# An Antibody on a Charged Helical Surface: Reading the Changes One by One

The target, a zinc finger domain-containing protein from Actinomycetes: MNRVDIPEILELVGISATDIAITHWHTTIGHLGIATVREAIEIHQRANTFLPTAREILDIAADIHERDNPTLQPARRHAVMTAYTLTGSLNHACPRCGAKPGDTCTAVTGLEAHAPCVARLTRKTVAA

The starting antibody, heavy and light variable chains: VH: QVQLKQSGPGLVQPSQSLSITCTVSGFQLELSSIHWVRQSPGKGLEWLGVIRAADWESYNTPFTSRLSINKDNSKSQVFFKMNSLQSNDTAIYYCARGSYGSLSAMEYWGQGTLVTVSA VL: DILLTQSPVILSVSPGERVSFSCRASQSTDESLHWYQQRTNGSPRLLIKYVDELESGIPSRFSGSGSGTDFTLSINSVESEDIADYYCQQRIGRLRTFGAGTKLELK

Computed backbone of the complex, before any changes:
């Protein structure tokens, strides 16, 4: 983003747009896209009541980049955990394989199952 | 008062699995990231992975095939599971909350769980 | 490889002396570099985040500095309670890496 974009970013954060602040923020986050920086500010504001530093925004932006580039992480682990989290299956024990709440299911091979057992999916009540 | 309290095994047989529960209080788990770090004489402090507020994880490369981190926001609990332990997995295992507004600094740490993998 | 190199391995000082801990990164960290204290039998404790931002509740005698790949933690007047191991930690992409630590001891 360009230096002329920085005053808008500082307004979103709640920092006065002095020349010193504009220079510091542009130097620190100016290589990022404005949309990424806006999202990083929103993430910080949902979690905090204090003003972010430019370095904190840069750190959150790095995490947004990692989220948006899943090839930087093992695809197998991501897909396995998505199958469990989308279904809420970790909230209760598996009636087939005996997996405890918080544990993934065990396939008949003895290895971690890539998806919850069918019997675990049909149990909607949180019995913990 | 922010607290992270860890459950704990003590002794694990080779090739078996390790499970640790980190129970948190004094903050909203659904708005927070939780890291796992281990400490051993041979490798010092070693970052293992993180689970984020939005229920997605990153793992350190050596652990991607055998480590899972999960959570239950309603119980304020984070679950650590590592498979196929060997003797060089003997370490103190920590859960830690990421710094408020940050995903890279670890501000509050659990008490640690000593895990010994028998020879 | 992403490495943090801390030096020296051991620092021996007298109470009241200024001490500095060195951390050198193999790659630039974008200032995502943090410092921890660990006392015997304790968990790590965050001292400084983002090179120079002092964590709440940490004494003002602690400070951080540096840029690029070279970073320093300083204690301007060592107290007996500062006897501990000190670690730097960085983020590069998805990875978080710790240094091997520097032990602070009193003479």
């Amino acid at each position: 983003m360009n230096r002329v974009d920085i005053p808008e970013i500082l307004e979103l954060v709640g920092i006065s747009a002095t020349d010193i602040a504009i220079t510091h923020w542009h130097t620190t986050i100016g290589h990022l896209g404005i949309a990424t920086v806006r999202e990083a500010i929103e993430i910080h504001q949902r979690a905090n009541t204090f003003l972010p530093t430019a370095r904190e925004i840069l750190d959150i932006a790095a995490d947004i980049h990692e989220r948006d580039n899943p090839t930087l992480q093992p695809a197998r682990r991501h897909a396995v955990m998505t199958a469990y989290t989308l279904t809420g299956s970790l909230n209760h024990a598996c009636p087939r394989c005996g997996a405890k709440p918080g544990d993934t299911c065990t396939a008949v091979t003895g290895l971690e199952a890539h998806a919850p057992c069918v019997a675990r999916l049909t149990r909607k009540t949180v019995a913990a | 008062q922010v607290q992270l309290k860890q459950s704990g095994p003590g002794l694990v047989q080779p090739s078996q699995s390790l499970s640790i529960t980190c129970t948190v209080s004094g903050f909203q788990l659904e708005l927070s990231s939780i890291h796992w770090v281990r400490q051993s004489p041979g490798k010092g402090l070693e970052w293992l992975g993180v689970i984020r507020a939005a229920d997605w994880e990153s793992y350190n490369t050596p652990f991607t095939s055998r480590l899972s981190i999960n959570k239950d926001n309603s119980k304020s609990q984070v679950f650590f599971k590592m498979n196929s332990l060997q003797s060089n997995d003997t370490a103190i295992y920590y859960c830690a909350r990421g710094s408020y507004g940050s995903l890279s600094a670890m501000e509050y740490w659990g008490q640690g769980t000593l895990v010994t993998v028998s020879a | 490889d992403i490495l943090l190199t801390q030096s020296p391995v051991i620092l021996s000082v007298s109470p009241g002396e200024r001490v500095s801990f060195s951390c050198r990164a193999s790659q630039s960290t974008d200032e995502s570099l943090h410092w921890y204290q660990q006392r015997t039998n304790g968990s790590p404790r965050l001292l400084i985040k983002y090179v120079d931002e002092l964590e709440s509740g940490i004494p003002s005698r602690f400070s951080g500095s540096g840029s690029g790949t070279d970073f320093t933690l300083s204690i301007n007047s060592v107290e007996s309670e500062d006897i501990a191991d000190y670690y730097c930690q960085q983020r590069i992409g998805r990875l978080r890496t710790f240094g091997a630590g520097t032990k602070l001891e009193l003479k």

Residues were numbered sequentially along each chain. Every structure and every outcome in this talk was computed; nothing was measured, and whether any of these antibodies really binds is unknown.

The site lay mostly on target helices and was rich in charge. Arg55 sat near the acids Glu56, Asp59, Asp63 and Glu66, with Leu58 and Ala62 offering greasy patches. In the starting model, heavy Arg52 and light Arg91 paired with the acids, while light Glu31, Asp52 and Glu53 paired with target Arg55. Light Tyr50 lay across Arg55, Glu56 and Asp59. Each design below was compared with the best so far, the parent sequence.

## Heavy Y100L/light S32F

Heavy Tyr100, in CDR-H3, packed on target Ala47, Asn48 and Phe50. Light Ser32, in CDR-L1, made only slight contact with Asp59. With both changed, predicted affinity rose, and this design became the parent sequence.

The modelled pose shifted. Leu100 kept only Phe50, while Phe32 packed on Leu58, Asp59 and Ala62. The larger, hydrophobic Phe32 probably suited that patch, but the pair was not separated.

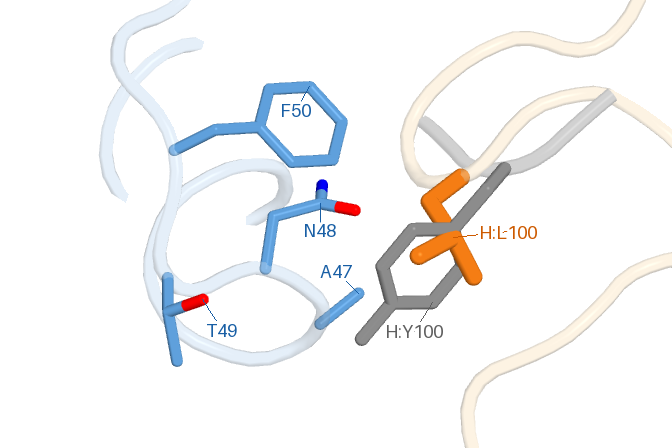
Heavy Y100L with target Ala47, Asn48, Thr49 and Phe50; old side chain gray, new one orange, target residues blue. The close-ups each come from a single predicted structure, whose polar contacts are dashed; the discussion ignores those that don't recur across predictions.

## Heavy L103I/light D52N

Heavy Leu103 packed on target Asp63 and made a backbone hydrogen bond to Asp59. Light Asp52, in CDR-L2, held a salt bridge with Arg55. This design ranked level with the parent sequence, which stayed in place.

Ile103 kept both contacts and also packed on Asp59. Asn52 swapped the salt bridge for a hydrogen bond to Arg55. Both replacements were close in size to the originals, which may be why little changed.

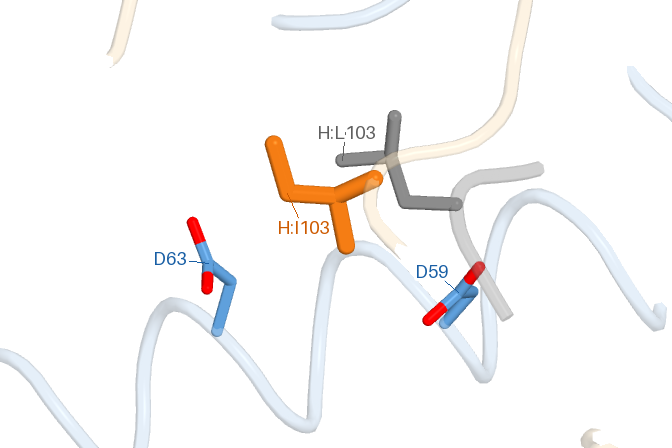
Heavy L103I with target Asp59 and Asp63.

## Light E31K/light Y50Q

Light Glu31 formed a salt bridge with target Arg55. Light Tyr50 packed on Arg55, Glu56 and Asp59, with hydrogen bonds to Arg55 through its backbone and to Asp59. The design was expected to be a much weaker binder, and the parent sequence stayed.

The model gave no trustworthy placement for either new residue, so new contacts can't be read. One likely factor was charge: Lys31 would bring a positive group to a spot that had faced Arg55.

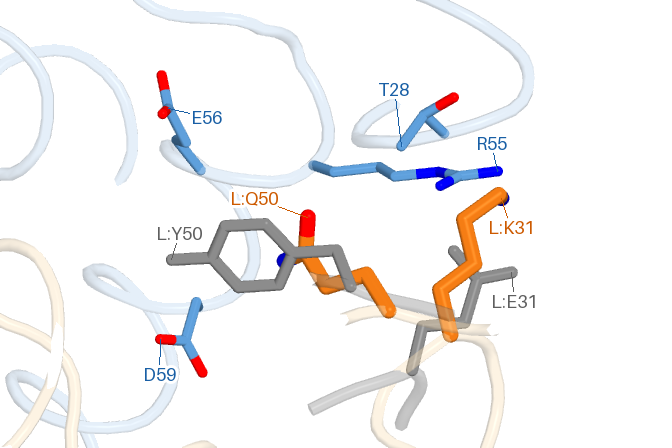
Light Y50Q and E31K with target Thr28, Arg55, Glu56 and Asp59.

## Heavy L100Y/light F32L

Here heavy Leu100 packed on target Phe50, and light Phe32 covered Leu58, Asp59 and Ala62. The first change restored the starting Tyr; the second trimmed an aromatic ring to Leu. The design ranked higher and became the new parent sequence.

Tyr100 now packed on Asn48, and Leu32 kept Leu58 and Asp59 but not Ala62. Heavy Ser58 regained its hydrogen bond to Glu66. Leu32 presumably still satisfied the greasy Leu58, though the gain belonged to the pair.

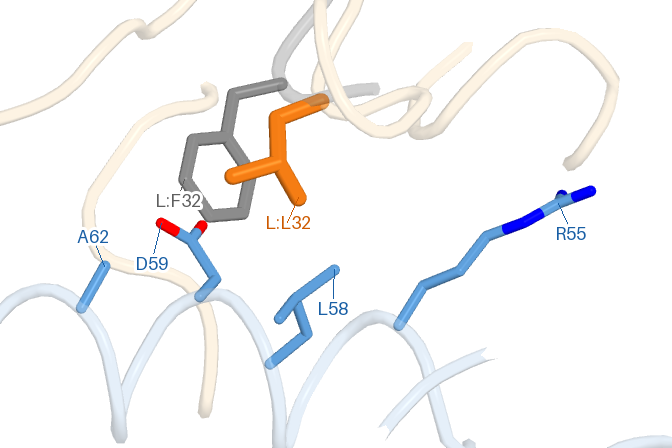
Light F32L with target Arg55, Leu58, Asp59 and Ala62.

## Heavy D55G/light R91A

Heavy Asp55 had no steady target contact. Light Arg91, in CDR-L3, formed salt bridges with Asp59, Asp63 and Glu66, packed on Ala62 and Asp63, and hydrogen-bonded to the backbone of Asp59. Predicted affinity fell, so the parent sequence stayed.

Neither new residue made steady contact. The pose shifted, and heavy Arg52 and Ser58 both lost their bonds to Glu66. The likely reason was that small, neutral Ala could not answer three target acids.

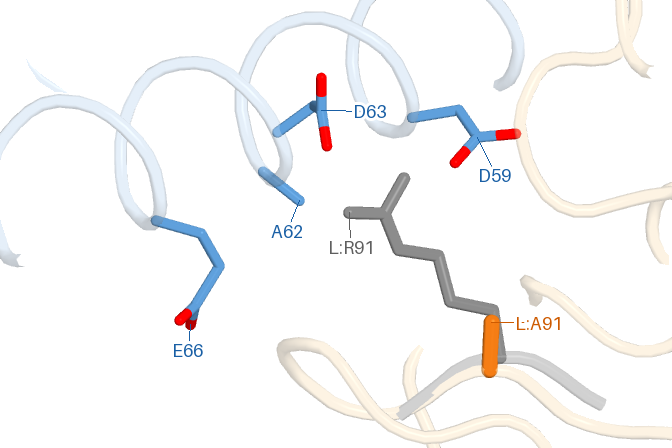
Light R91A with target Asp59, Ala62, Asp63 and Glu66.

## Heavy Y100R/light G93Y

Heavy Tyr100 packed on target Asn48; light Gly93 only brushed Glu66. Predicted binding was essentially unchanged, and the parent sequence stayed.

The pose shifted, with Arg100 on Phe50 and Tyr93 on His65. Light Arg96 gained a salt bridge with Glu66, while heavy Trp56 lost its packing there. Gains and losses may have cancelled.

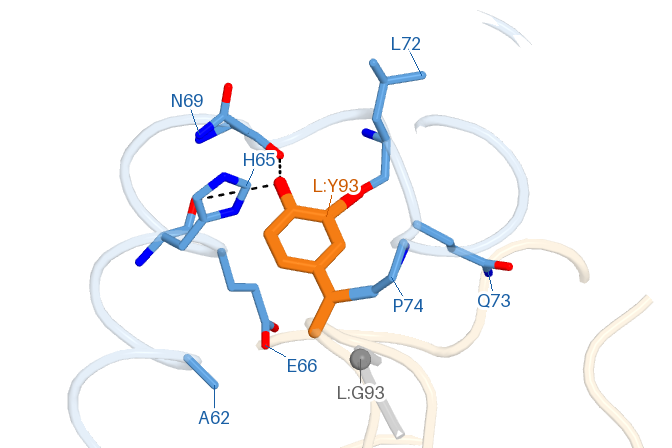
Light G93Y with target Ala62, His65, Glu66, Asn69, Leu72, Gln73 and Pro74.

## Heavy W56G/light D52I

Heavy Trp56, in CDR-H2, packed on target Asp63, Glu66 and Arg67. Light Asp52 held its salt bridge with Arg55. The modelled interface deteriorated, and the parent sequence stayed.

Neither replacement made steady contact. The pose shifted, and heavy Leu103 lost its contacts with Asp59 and Asp63. A broad aromatic surface and a charge partner had gone together, so the blame can't be divided.

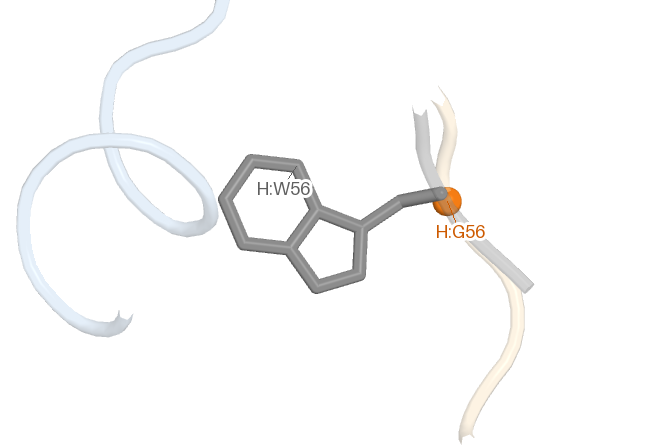
Heavy W56G, the old binder laid onto the new pose; no target residue is close enough to be drawn.

## Light Y50R/light E53W

Light Tyr50 kept its packing and hydrogen bonds around target Arg55 and Asp59. Neighboring Glu53 formed a salt bridge with Arg55, despite sitting close to the like-charged Glu56. Together the changes were predicted to impair binding severely, and the parent sequence stayed.

Neither new side chain was placed with confidence. Adding Arg while removing Glu probably left too much positive charge around Arg55.

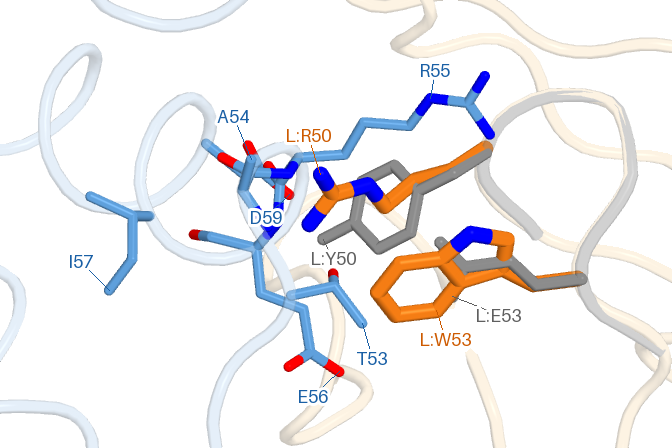
Light Y50R and E53W, laid onto the earlier design's pose, with target Thr53, Ala54, Arg55, Glu56, Ile57 and Asp59.

## Light E31Y/light G93Y

Light Glu31 paired with target Arg55, and Gly93 sat loosely by Glu66. This design was expected to bind about as well as the parent sequence, which stayed.

Tyr31 packed on Thr28, Arg55 and Leu58; Tyr93 still only grazed Glu66. The aromatic packing at 31 may have made up for the lost salt bridge.

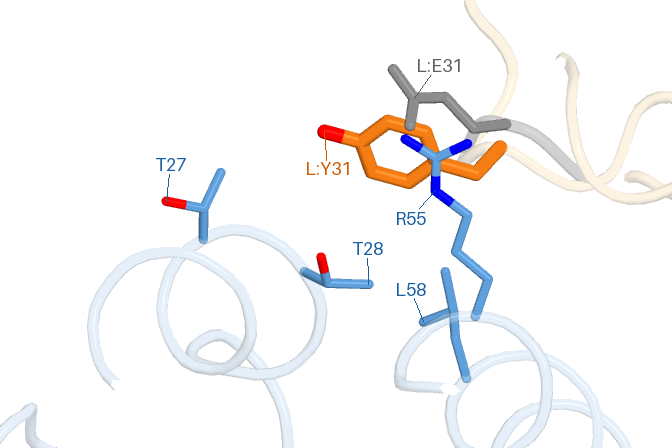
Light E31Y, the old binder laid onto the new pose, with target Thr27, Thr28, Arg55 and Leu58.

## Heavy S58G/heavy L103P

Heavy Ser58 hydrogen-bonded to target Glu66. Heavy Leu103 packed on Asp63 and hydrogen-bonded to Asp59 through its backbone. Predicted affinity held steady, and the parent sequence stayed.

Gly58 made no steady contact, and Pro103 lost the backbone bond but packed on Asp59, Ile60 and Asp63. That wider packing may have offset the lost hydrogen bonds.

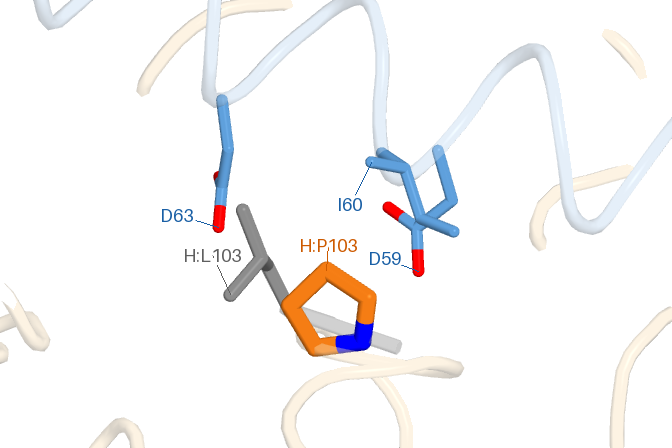
Heavy L103P, the old binder laid onto the new pose, with target Asp59, Ile60 and Asp63.

## Light K49N/light R94E

Light Lys49, a framework residue, formed a salt bridge with target Glu56. Light Arg94 packed on Glu66. The design ranked far lower, and the parent sequence stayed.

Asn49 made no steady contact, Glu94 sat against like-charged Glu66, and the pose shifted. Both changes removed positive charge facing target acids, a plausible cause.

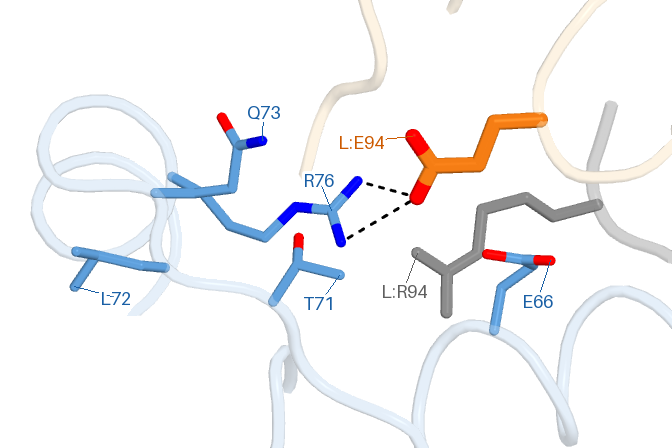
Light R94E with target Glu66, Thr71, Leu72, Gln73 and Arg76.

## Heavy G101Y/light R91V

Heavy Gly101 lay lightly against target His44, Asn48, Glu56 and Ile60. Light Arg91 held its salt bridges with Asp59, Asp63 and Glu66. The modelled interface deteriorated sharply, and the parent sequence stayed.

Tyr101 packed on Asn48 and Phe50, but Val91 made no steady contact and the pose shifted. Val, like Ala before it, offered no charge to the acids; bulk at 101 may also have hurt.

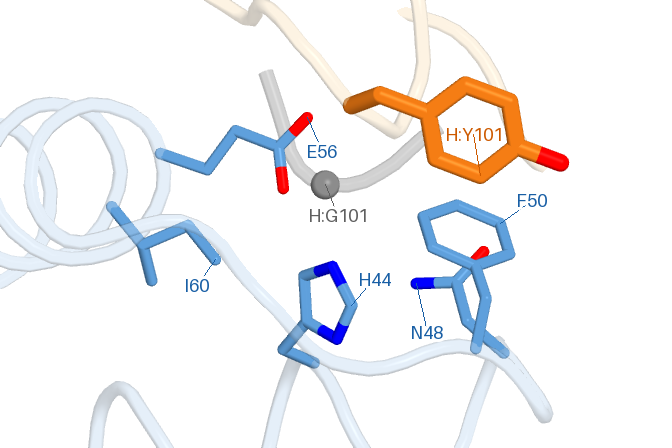
Heavy G101Y with target His44, Asn48, Phe50, Glu56 and Ile60.

## Heavy D55G/light D52G

Heavy Asp55 had no steady target contact, whereas light Asp52 paired with Arg55. The design was expected to be a weaker binder, and the parent sequence stayed.

Neither Gly made steady contact. The lost charge at light 52 was the likelier cause, though heavy 55 was not cleared.

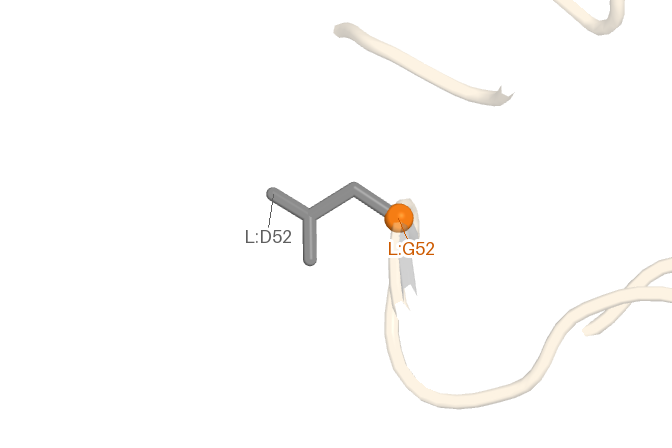
Light D52G, the old binder laid onto the new pose; no target residue is close enough to be drawn.

## Heavy L31V/light Y50H

Heavy Leu31, in CDR-H1, rested lightly near target Arg46 and Ala47. Light Tyr50 held its usual place on Arg55, Glu56 and Asp59. Predicted affinity fell steeply, and the parent sequence stayed.

Val31 lost even that light contact. His50 kept both hydrogen bonds and its packing on Arg55 and Glu56, losing only the packing on Asp59. These contacts don't explain so large a drop.

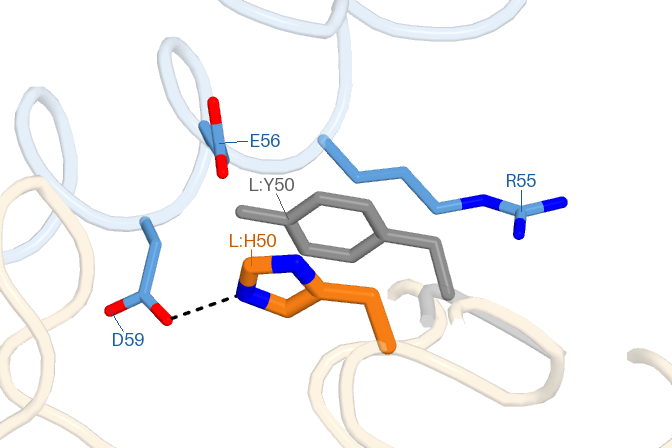
Light Y50H with target Arg55, Glu56 and Asp59.

## Heavy L31R/heavy S58K

Heavy Leu31 again lay near target Arg46 and Ala47, and heavy Ser58 hydrogen-bonded to Glu66. Binding was predicted to be greatly impaired, and the parent sequence stayed.

Arg31 hydrogen-bonded to the backbone of Arg46, and Lys58 packed on Glu66, but heavy Tyr100 lost Asn48. The contacts alone don't account for the drop; like charge between Arg31 and Arg46 may have contributed.

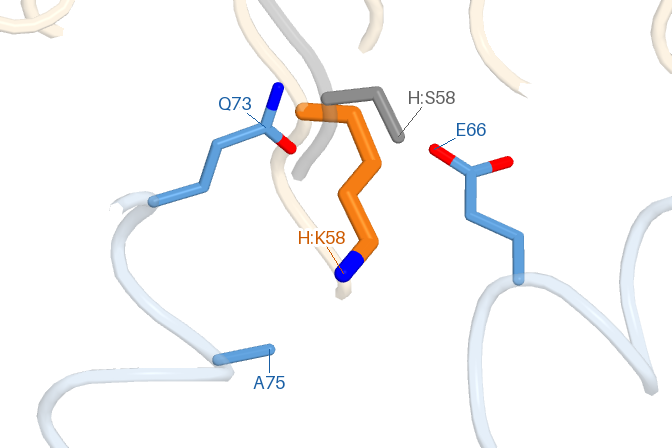
Heavy S58K with target Glu66, Gln73 and Ala75.

## Heavy E57G/light D30P

Heavy Glu57 had no steady target contact, and light Asp30 only skimmed Leu58. The design ranked on a par with the parent sequence, which stayed.

Gly57 came loosely near Gln73, and Pro30 remained lightly placed by Leu58. Neither position had carried a firm contact, which fits the small effect.

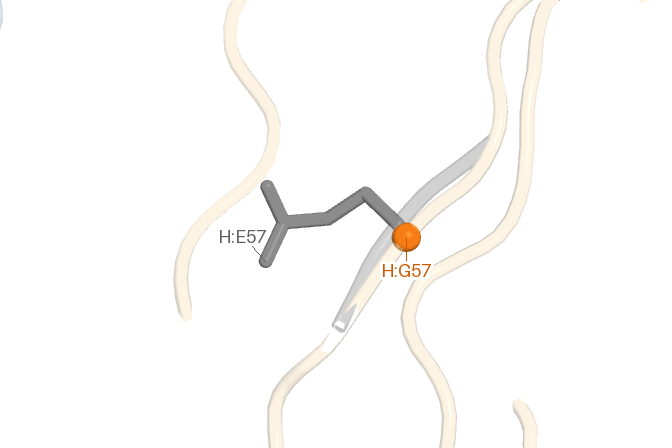
Heavy E57G, the old binder laid onto the new pose; no target residue is close enough to be drawn.

## The best design

The best design overall was heavy L100Y/light F32L: VH: QVQLKQSGPGLVQPSQSLSITCTVSGFQLELSSIHWVRQSPGKGLEWLGVIRAADWESYNTPFTSRLSINKDNSKSQVFFKMNSLQSNDTAIYYCARGSYGSLSAMEYWGQGTLVTVSA VL: DILLTQSPVILSVSPGERVSFSCRASQSTDELLHWYQQRTNGSPRLLIKYVDELESGIPSRFSGSGSGTDFTLSINSVESEDIADYYCQQRIGRLRTFGAGTKLELK

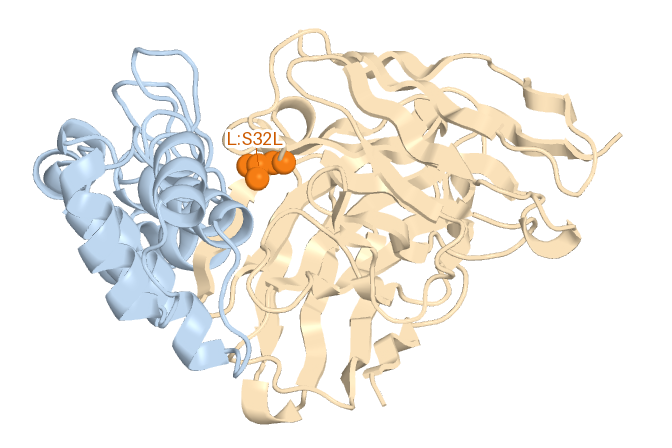
The whole final complex, target pale blue and binder pale orange, with side chains that differ from the start as orange spheres.

## What this target wants from a binder

With heavy Tyr100 restored, the best design differed from the start only by light S32L. That isolated the change, and its predicted gain was large. The predictions favored a hydrophobic side chain at light 32, against target Leu58.

They also favored keeping Tyr at light 50: Gln, Arg and His all appeared in much weaker designs, though never alone. Arg at light 91 suited the acids Asp59, Asp63 and Glu66; both neutral replacements came in weaker designs. At light 52, Asp or Asn looked suitable, while Ile and Gly came with losses. Light 31 accepted Tyr, but Lys appeared in a poor design.

With less certainty, the predictions favored Trp at heavy 56, positive charge at light 49 and 94, and Glu at light 53. Heavy 103 tolerated Leu, Ile or Pro, and heavy 100 tolerated Tyr or Arg. Heavy 58 accepted Gly, but Lys there came with a steep loss.

The patterns to avoid were added positive charge near target Arg55, negative charge facing Glu66, and loss of the arginine that met the acids.